Client: The target is a DUF4240 domain-containing protein from Glutamicibacter, possibly just one domain: MEQGQFWDIISRSLEVSDGSIERQAAELEDILADLPPVQVASFNARFVSKNLELYSWELWGAAYVLYGGCSDDCFEYLRSWVVGQGQDYFKAVQRDPHTLDNGRLSFAFESDEAEWLSYVGEDAYLRASDGRDLYEDYPQSPSTIAVGEPSGTAWDEETVESLFPDLSPLP

The starting design is an 84-residue minibinder: RLSRRERFRFIRWRRRRRLGRRLLKYARRLYAELKEKAKDNPDLSKLVDYFGKAIDKLAKDKDPSEEKIEALRKLIKEIKKALA

Predicted complex (target, then binder):
């Protein structure tokens, strides 16, 4: 799948979401389920790869400060949400984690809805393939489950706030 | 912090748990289609009752075992056959 197609599909889903992760995830799944299974797998590979480009200690630190804590799972869901905001926002966050604190971020990491964007490619593949599993068919495809250490320099939970003095915890 | 062996077991457990959730979601989608079809086909009423109970039983089972995964795959095949 071409990069332009990938971001066009993301943008189409975002347009109808009205700020709802649930609506965006449902629309993405519907769009993808109408594609050939190989194209769904290709979309998922790009989505996961973009998620993993955000897998850094610096971004995790910003998320930790904004949410007053951020588990491995919550950080995965946040990265998926950032990819779902479109190419420009993705690039801005990638360049500067302070971009997270720009008024768009409204979901709670403990919400079941937060994880739905992370699952959309696999859910859509199962529909498009009439019951097959994406990672059984494509065992070499990128996955967020079996990741190593984040890029960059690890921070300490007790001092991470001092690294982001311009961030305020979300309400 | 998990050891390397504990991390591999956790990764496998997470993959099965996610697969189980995904299969259950798909089963529920197919079941909803069957329920809609049953409004115009009263002969499907017993199948709707049967599949509803089967879905409820598998939804209560939190164990991401290979047995649960196989049961979900079998259930999906049965619902698809009923939709055909």
């Amino acid at each position: 799948m071409e990069q332009g197609q990938f971001w066009d599909i993301i943008s189409r889903s975002l347009e109808v979401s009205d700020g709802s992760i649930e609506r965006q995830a449902a629309e993405l799944e519907d769009i993808l389920a109408d594609l050939p299974p190989v194209q769904v797998a290709s979309f998922n590979a790009r989505f996961v790869s973009k998620n993993l480009e955000l897998y850094s200690w610096e971004l995790w630190g910003a998320a930790y400060v904004l949410y007053g804590g951020c588990s491995d799972d919550c950080f995965e869901y946040l990265r998926s949400w950032v990819v779902g905001q479109g190419q420009d926002y993705f690039k801005a966050v990638q360049r500067d984690p302070h971009t997270l604190d720009n008024g768009r971020l409204s979901f709670a990491f403990e919400s079941d809805e937060a994880e739905w964007l992370s699952y959309v490619g696999e859910d859509a593949y199962l529909r498009a393939s009439d019951g097959r599993d994406l990672y059984e068919d494509y065992p070499q495809s990128p996955s967020t489950i079996a990741v190593g250490e984040p890029s960059g320099t690890a921070w300490d939970e007790e001092t991470v706030e001092s690294l982001f003095p311009d961030l305020s915890p979300l309400p | 912090r998990l050891s390397r062996r504990e991390r591999f077991r956790f990764i496998r457990w997470r993959r099965r748990r996610r697969l189980g959730r995904r299969l259950l979601k798909y089963a529920r989608r197919l079941y909803a289609e069957l329920k809609e079809k049953a409004k115009d086909n009263p002969d499907l009423s017993k199948l709707v009752d049967y599949f509803g109970k089967a879905i409820d039983k598998l939804a209560k089972d939190k164990d991401p075992s290979e047995e649960k995964i196989e049961a979900l795959r079998k259930l999906i095949k049965e619902i698809k056959k009923a939709l055909a």

How does it sit?

Consultant: Its arginine-rich first helix lies across acidic target helices and the loop around target Ile145. From its third helix, Arg73 and Lys80 reach target Glu136 and Asp130. Every structure, gain, loss and tie here is a computed estimate, not a measurement. Each trial alters the best binder so far, the incumbent; replaced residues are the binder's, and their partners are the target's.

Client: What about histidine in place of Leu23, which grazes Leu126?

Consultant: Predicted binding is much weaker. His23 rests against Leu126, but binder Arg21 leaves Tyr119, and binder Arg29 switches from target Glu29 to Asp30. These shifts don't clearly explain so large a drop.

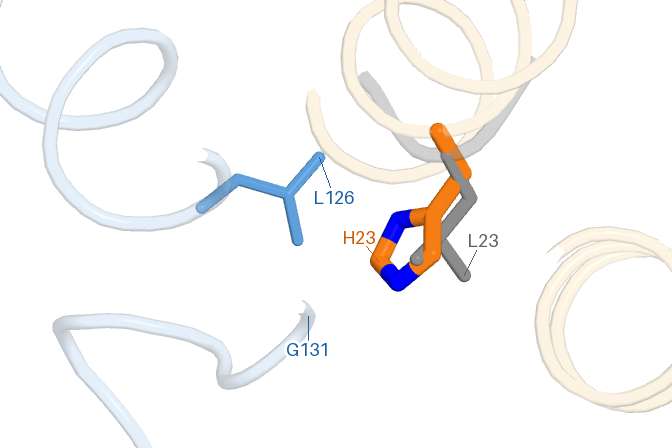
Histidine (orange) in place of Leu23 (gray), near target Leu126 and Gly131 (blue). In every panel, a dashed line is a polar contact in that particular model; some don't hold up in repeat predictions, and the text doesn't count them.

Client: Threonine, glutamine and leucine in place of Ile11, Arg22 and Tyr26? Ile11 touches Ile145 and Ala146; Arg22 pairs with Glu122 and Asp133; Tyr26 covers Leu126 and Arg127 and hydrogen-bonds to Asp130.

Consultant: The predicted effect is strongly negative. No reliable placement emerges, and the blame cannot be divided.

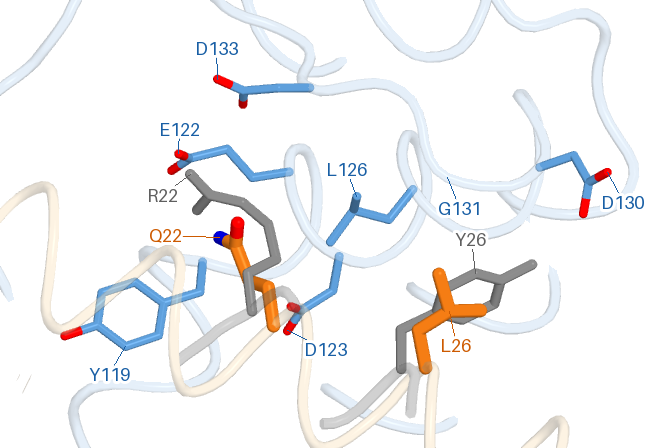
Gln22 and Leu26, with target Glu122, Leu126 and Asp130.

Client: Lysine in place of that same Arg22, with methionine in place of Leu23, beside Leu126?

Consultant: This is far less likely to bind, by the model. Although charge is preserved, the binder's position becomes uncertain, leaving no contacts to interpret.

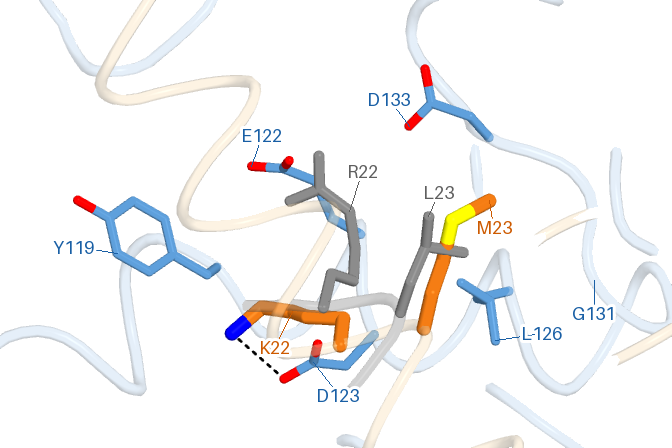
Lys22 and Met23, with target Glu122, Leu126 and Asp133.

Client: Threonine alone in place of Arg22, which also lies against Asp123 and Leu126?

Consultant: Predicted binding is stronger, making this the incumbent. Thr22 hydrogen-bonds to Asp123 and touches Leu126, while binder Arg18 gains hydrogen bonds to Thr144 and the Ser118 backbone. A short side chain probably lets the helix settle better, outweighing the lost salt bridges.

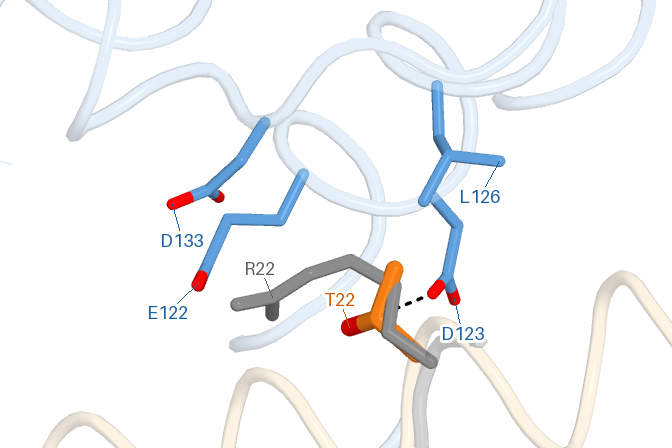
Threonine in place of Arg22, near target Asp123 and Leu126.

Client: Lysine and phenylalanine in place of Arg14 and Arg73? The former contacts target Asp73 and Ile145, the latter Glu136 and the Gly131 backbone.

Consultant: The predicted effect is neutral, so the incumbent stays. Lys14 keeps both partners, while Phe73 only brushes the surface. Binder Arg18 and Thr22 gain contact with Glu122, perhaps compensating.

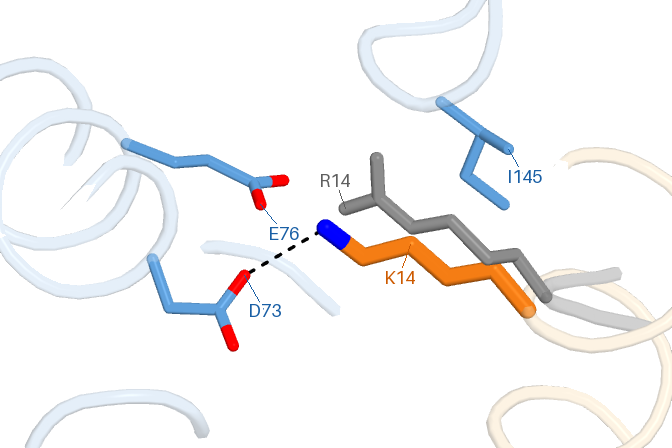
Lysine in place of Arg14, near target Asp73, Glu76 and Ile145.

Client: Lysine in place of Arg14 again, plus histidine in place of Leu23, now against Leu126, and lysine in place of Leu47, which has no lasting partner?

Consultant: The model finds this more likely to bind, and all three carry forward. Lys14 sits among the carboxylates of target Asp72, Asp73 and Glu76, His23 adds contact with Asp133, and Lys47 stays clear. None earns sole credit, though histidine's earlier showing suggests its effect depends on context.

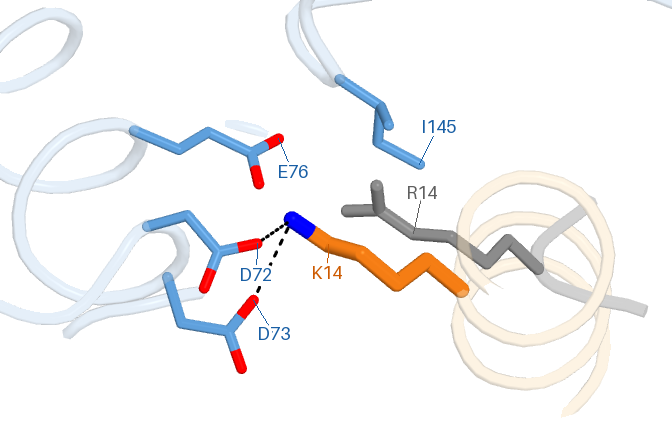
Lysine in place of Arg14, near target Asp72, Asp73 and Glu76.

Client: Arginine, glutamate and asparagine in place of Lys14, Arg17 and Arg29? Lys14 holds that acidic cluster, Arg17 pairs with target Asp73, and Arg29 with target Glu29.

Consultant: Predicted binding is far weaker. The binder docks differently, with Arg14 reaching Asp133 and Glu136 and the other two disengaged. Glutamate facing an acidic cluster plausibly contributes.

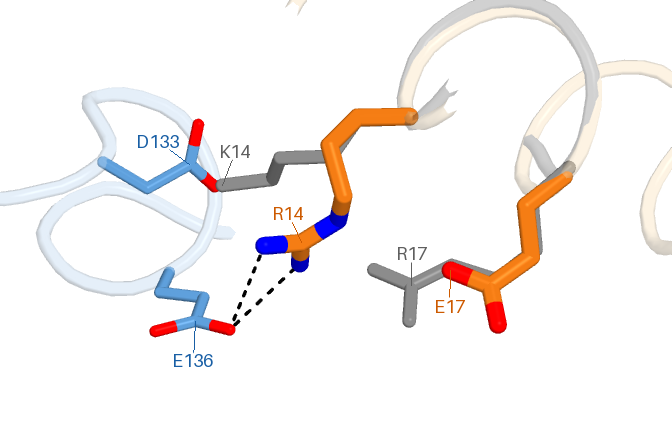
Arg14 and Glu17 near target Asp133 and Glu136, with the earlier binder superimposed.

Client: Leucine, asparagine and histidine in place of Lys14, Leu19 and Arg73? They meet the acidic cluster, the edge of Asp133, and Glu136, respectively.

Consultant: The predicted effect is heavily negative, with no dependable arrangement. Removing positive charges from beside target acids is a possible cause.

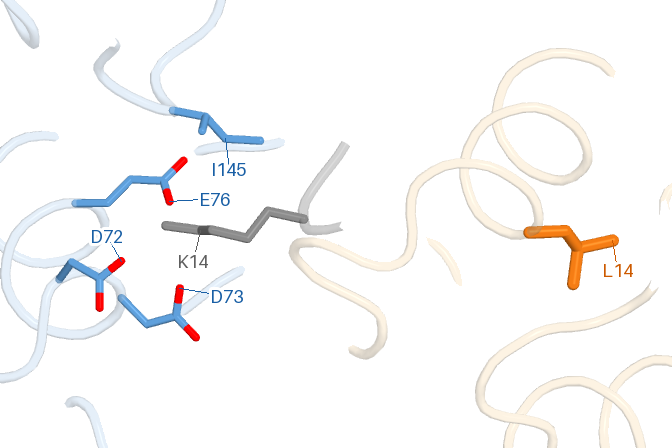
Leucine in place of Lys14, overlaid on the earlier pose near target Asp72, Asp73 and Glu76.

Client: Aspartate in place of Arg15, which skims Ile145 and Val147?

Consultant: It is less likely to bind, by the model. Asp15 still skims Ile145, so contacts explain little; reversing a charge near so acidic a target may be the cost.

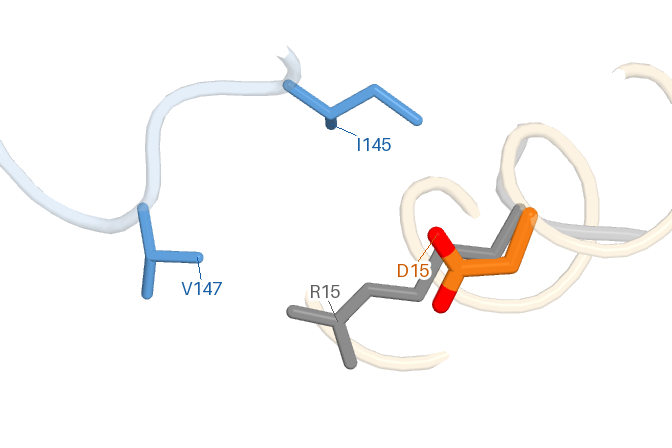
Aspartate in place of Arg15, near target Ile145 and Val147.

Client: Tyrosine in place of Phe10, which grazes Asp72, and arginine in place of Tyr26, which lies over Leu126, Arg127 and Gly131?

Consultant: Predicted binding is much weaker. The binder shifts, Tyr10 has no steady partner, and Arg26 loses the hydrogen bond to Gly131's backbone. It also sits close to Arg127, which probably repels it.

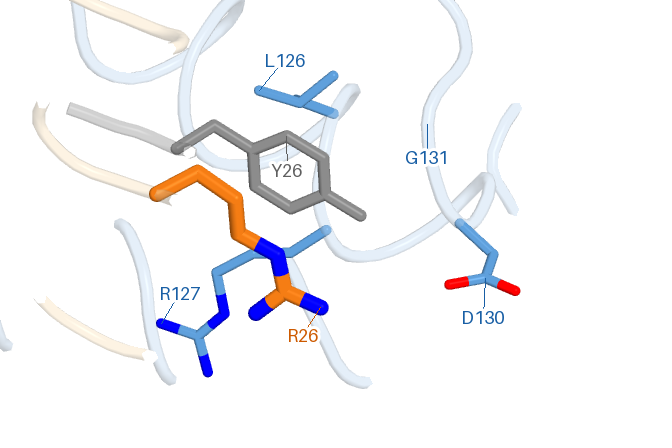
Arginine in place of Tyr26, near target Leu126, Arg127 and Gly131.

Client: Leucine in place of that lightly engaged Phe10?

Consultant: Predicted binding is essentially unchanged, and the replacement is not kept. Leu10 also just grazes Asp72, suggesting the ring contributes little.

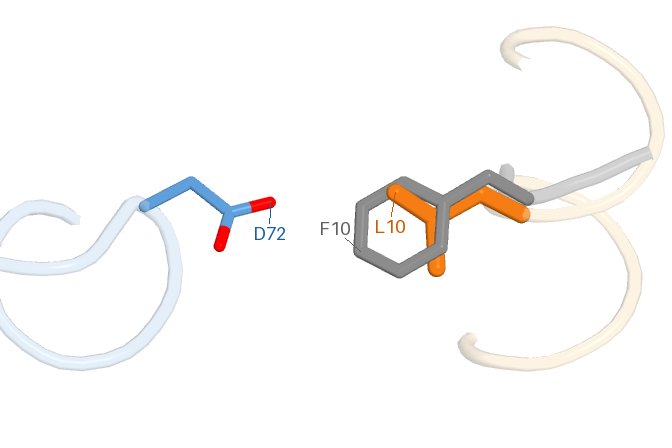
Leucine in place of Phe10, near target Asp72.

Client: Arginine, histidine and serine in place of Lys14, Arg15 and Thr22? These touch the acidic cluster, the Ile145 loop, and Tyr119 with Asp123, respectively.

Consultant: The predicted effect is neutral; the incumbent remains. Arg14 pairs with target Asp73 and Glu76, His15 hydrogen-bonds to Ser143, and Ser22 to Asp123. Keeping 14 positive and 22 small seems to preserve the fit.

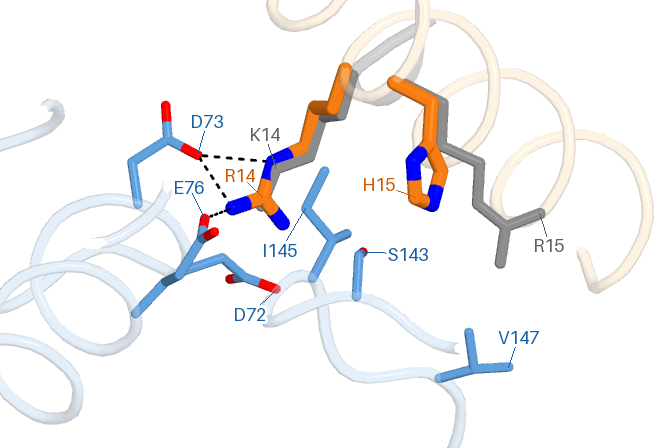
Arg14 and His15, with target Asp73, Glu76, Ser143 and Ile145.

Client: Isoleucine and serine in place of Arg18 and Lys80? Arg18 bridges Glu76 and Glu122, lies on Tyr119 and hydrogen-bonds to Ser118 and Thr144; Lys80 pairs with Asp130.

Consultant: By the model, this is much less likely to bind. The binder relocates, with Ile18 against Ile145 and Ser80 unengaged. Neither has the charge or reach to maintain the old network, a likely reason.

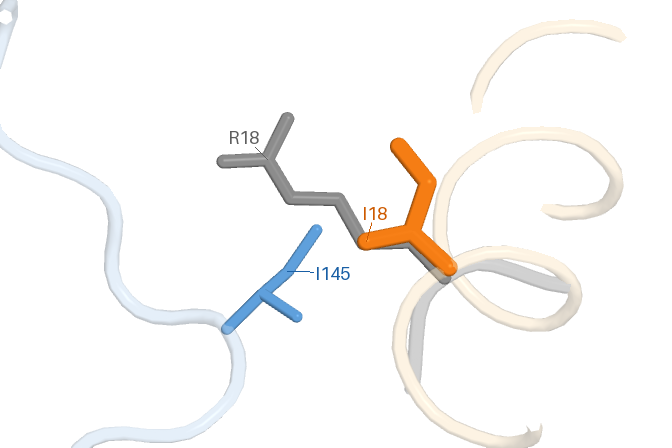
Isoleucine in place of Arg18 near target Ile145, with the earlier binder superimposed.

Client: Lysine, tryptophan and asparagine in place of Arg21, Arg29 and Lys80? Arg21 contacts Glu115, Trp116 and Tyr119; the others pair with target Glu29 and Asp130.

Consultant: The predicted effect is sharply negative. In a different orientation, Lys21 and Trp29 lack steady partners and Asn80 only brushes Glu149. The lost charges at 29 and 80 are plausible causes.

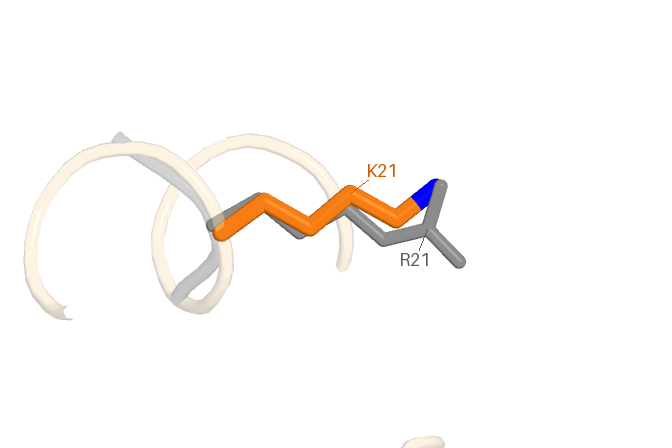
Lysine in place of Arg21, with the earlier binder superimposed and no target residue close enough to draw.

Client: Glutamate and tyrosine in place of Arg29 and Arg73, the partners of target Glu29 and Glu136?

Consultant: Predicted binding is far weaker. The new glutamate faces the target's Glu29, Tyr73 merely skims Gly131, and the binder slides. Since phenylalanine at 73 is tolerated in an earlier combination, repulsion at 29 seems the likelier cause.

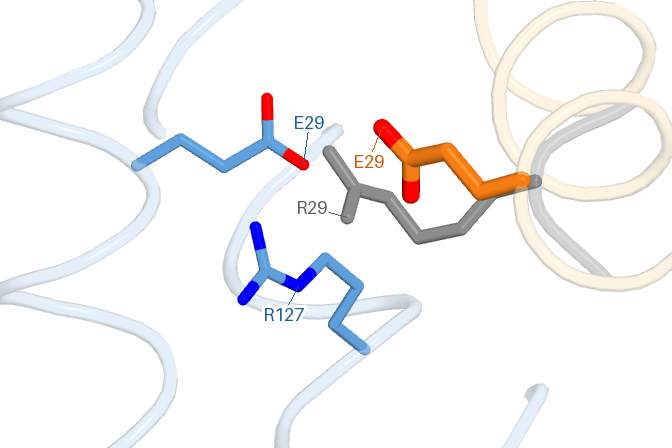
Glutamate in place of Arg29, near target Glu29 and Arg127.

Client: Glutamine in place of Thr22, against Tyr119 and Asp123, and asparagine in place of Lys80, on Asp130?

Consultant: The model makes this far less likely to bind. Gln22 hydrogen-bonds to Glu122, but Asn80 disengages and binder Tyr26 loses Gly131. Extra length at 22 or lost charge at 80 could be responsible.

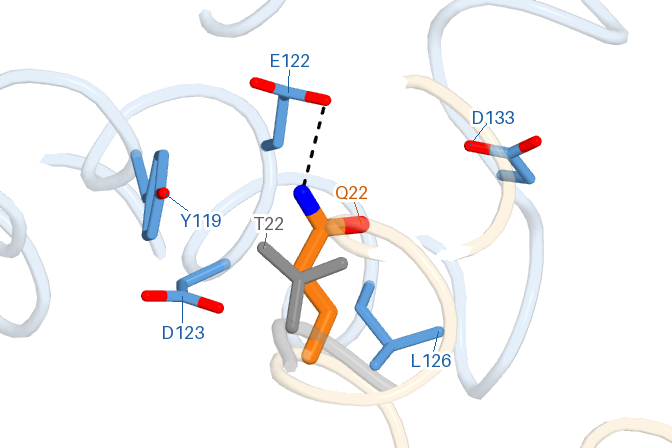
Glutamine in place of Thr22, near target Tyr119, Glu122 and Asp123.

Client: Lysines in place of Arg21, on Glu115, Trp116 and Tyr119, and Arg73, paired with Glu136?

Consultant: The predicted effect is positive, and both carry forward. Each lysine keeps its salt bridge, and Lys21 stays on Tyr119 while leaving Trp116. The contacts don't explain the gain.

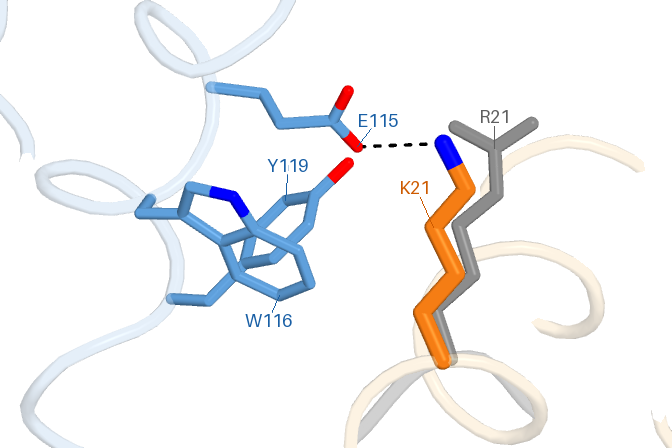
Lysine in place of Arg21, near target Glu115, Trp116 and Tyr119.

Client: Which design is best overall?

Consultant: That latest incumbent, with Lys14, Lys21, Thr22, His23, Lys47 and Lys73. Its interface is confidently modelled, and predicted binding is much stronger than at the start.

Its sequence is: RLSRRERFRFIRWKRRRRLGKTHLKYARRLYAELKEKAKDNPDLSKKVDYFGKAIDKLAKDKDPSEEKIEALKKLIKEIKKALA

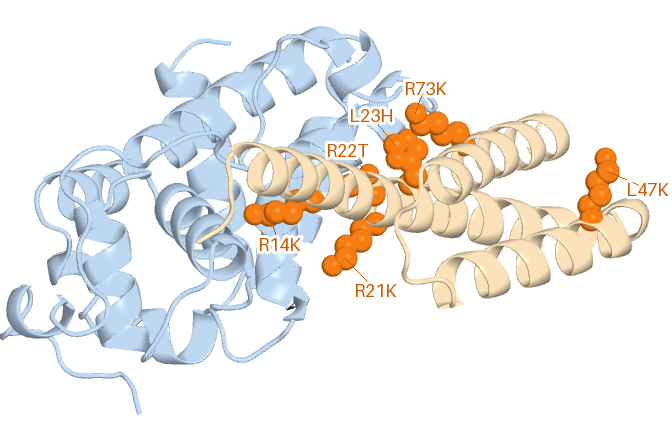
The final complex, target pale blue and binder pale orange, with changed side chains as orange spheres.

Client: What does this target want from a binder?

Consultant: The predictions favor a positively charged helix along its acidic face: lysine or arginine at binder positions 14 and 17 for target Asp73, Arg18 between Glu76 and Glu122, and lysines at 21 for Glu115 and 25 for target Glu29 and Asp123. From the third helix, Lys80 holds Asp130, and Lys73 meets Glu136, though that position looks more forgiving.

Among these charges, they favor a small hydroxyl-bearing residue at 22, near Tyr119 and Asp123, and tyrosine at 26 over Leu126 and Arg127. His23 fits only in context. They disfavor acids at 15, 17 and 29, arginine at 26, long side chains at 22, and removing the charge at 18 or 80, although most of those lessons come from combined replacements.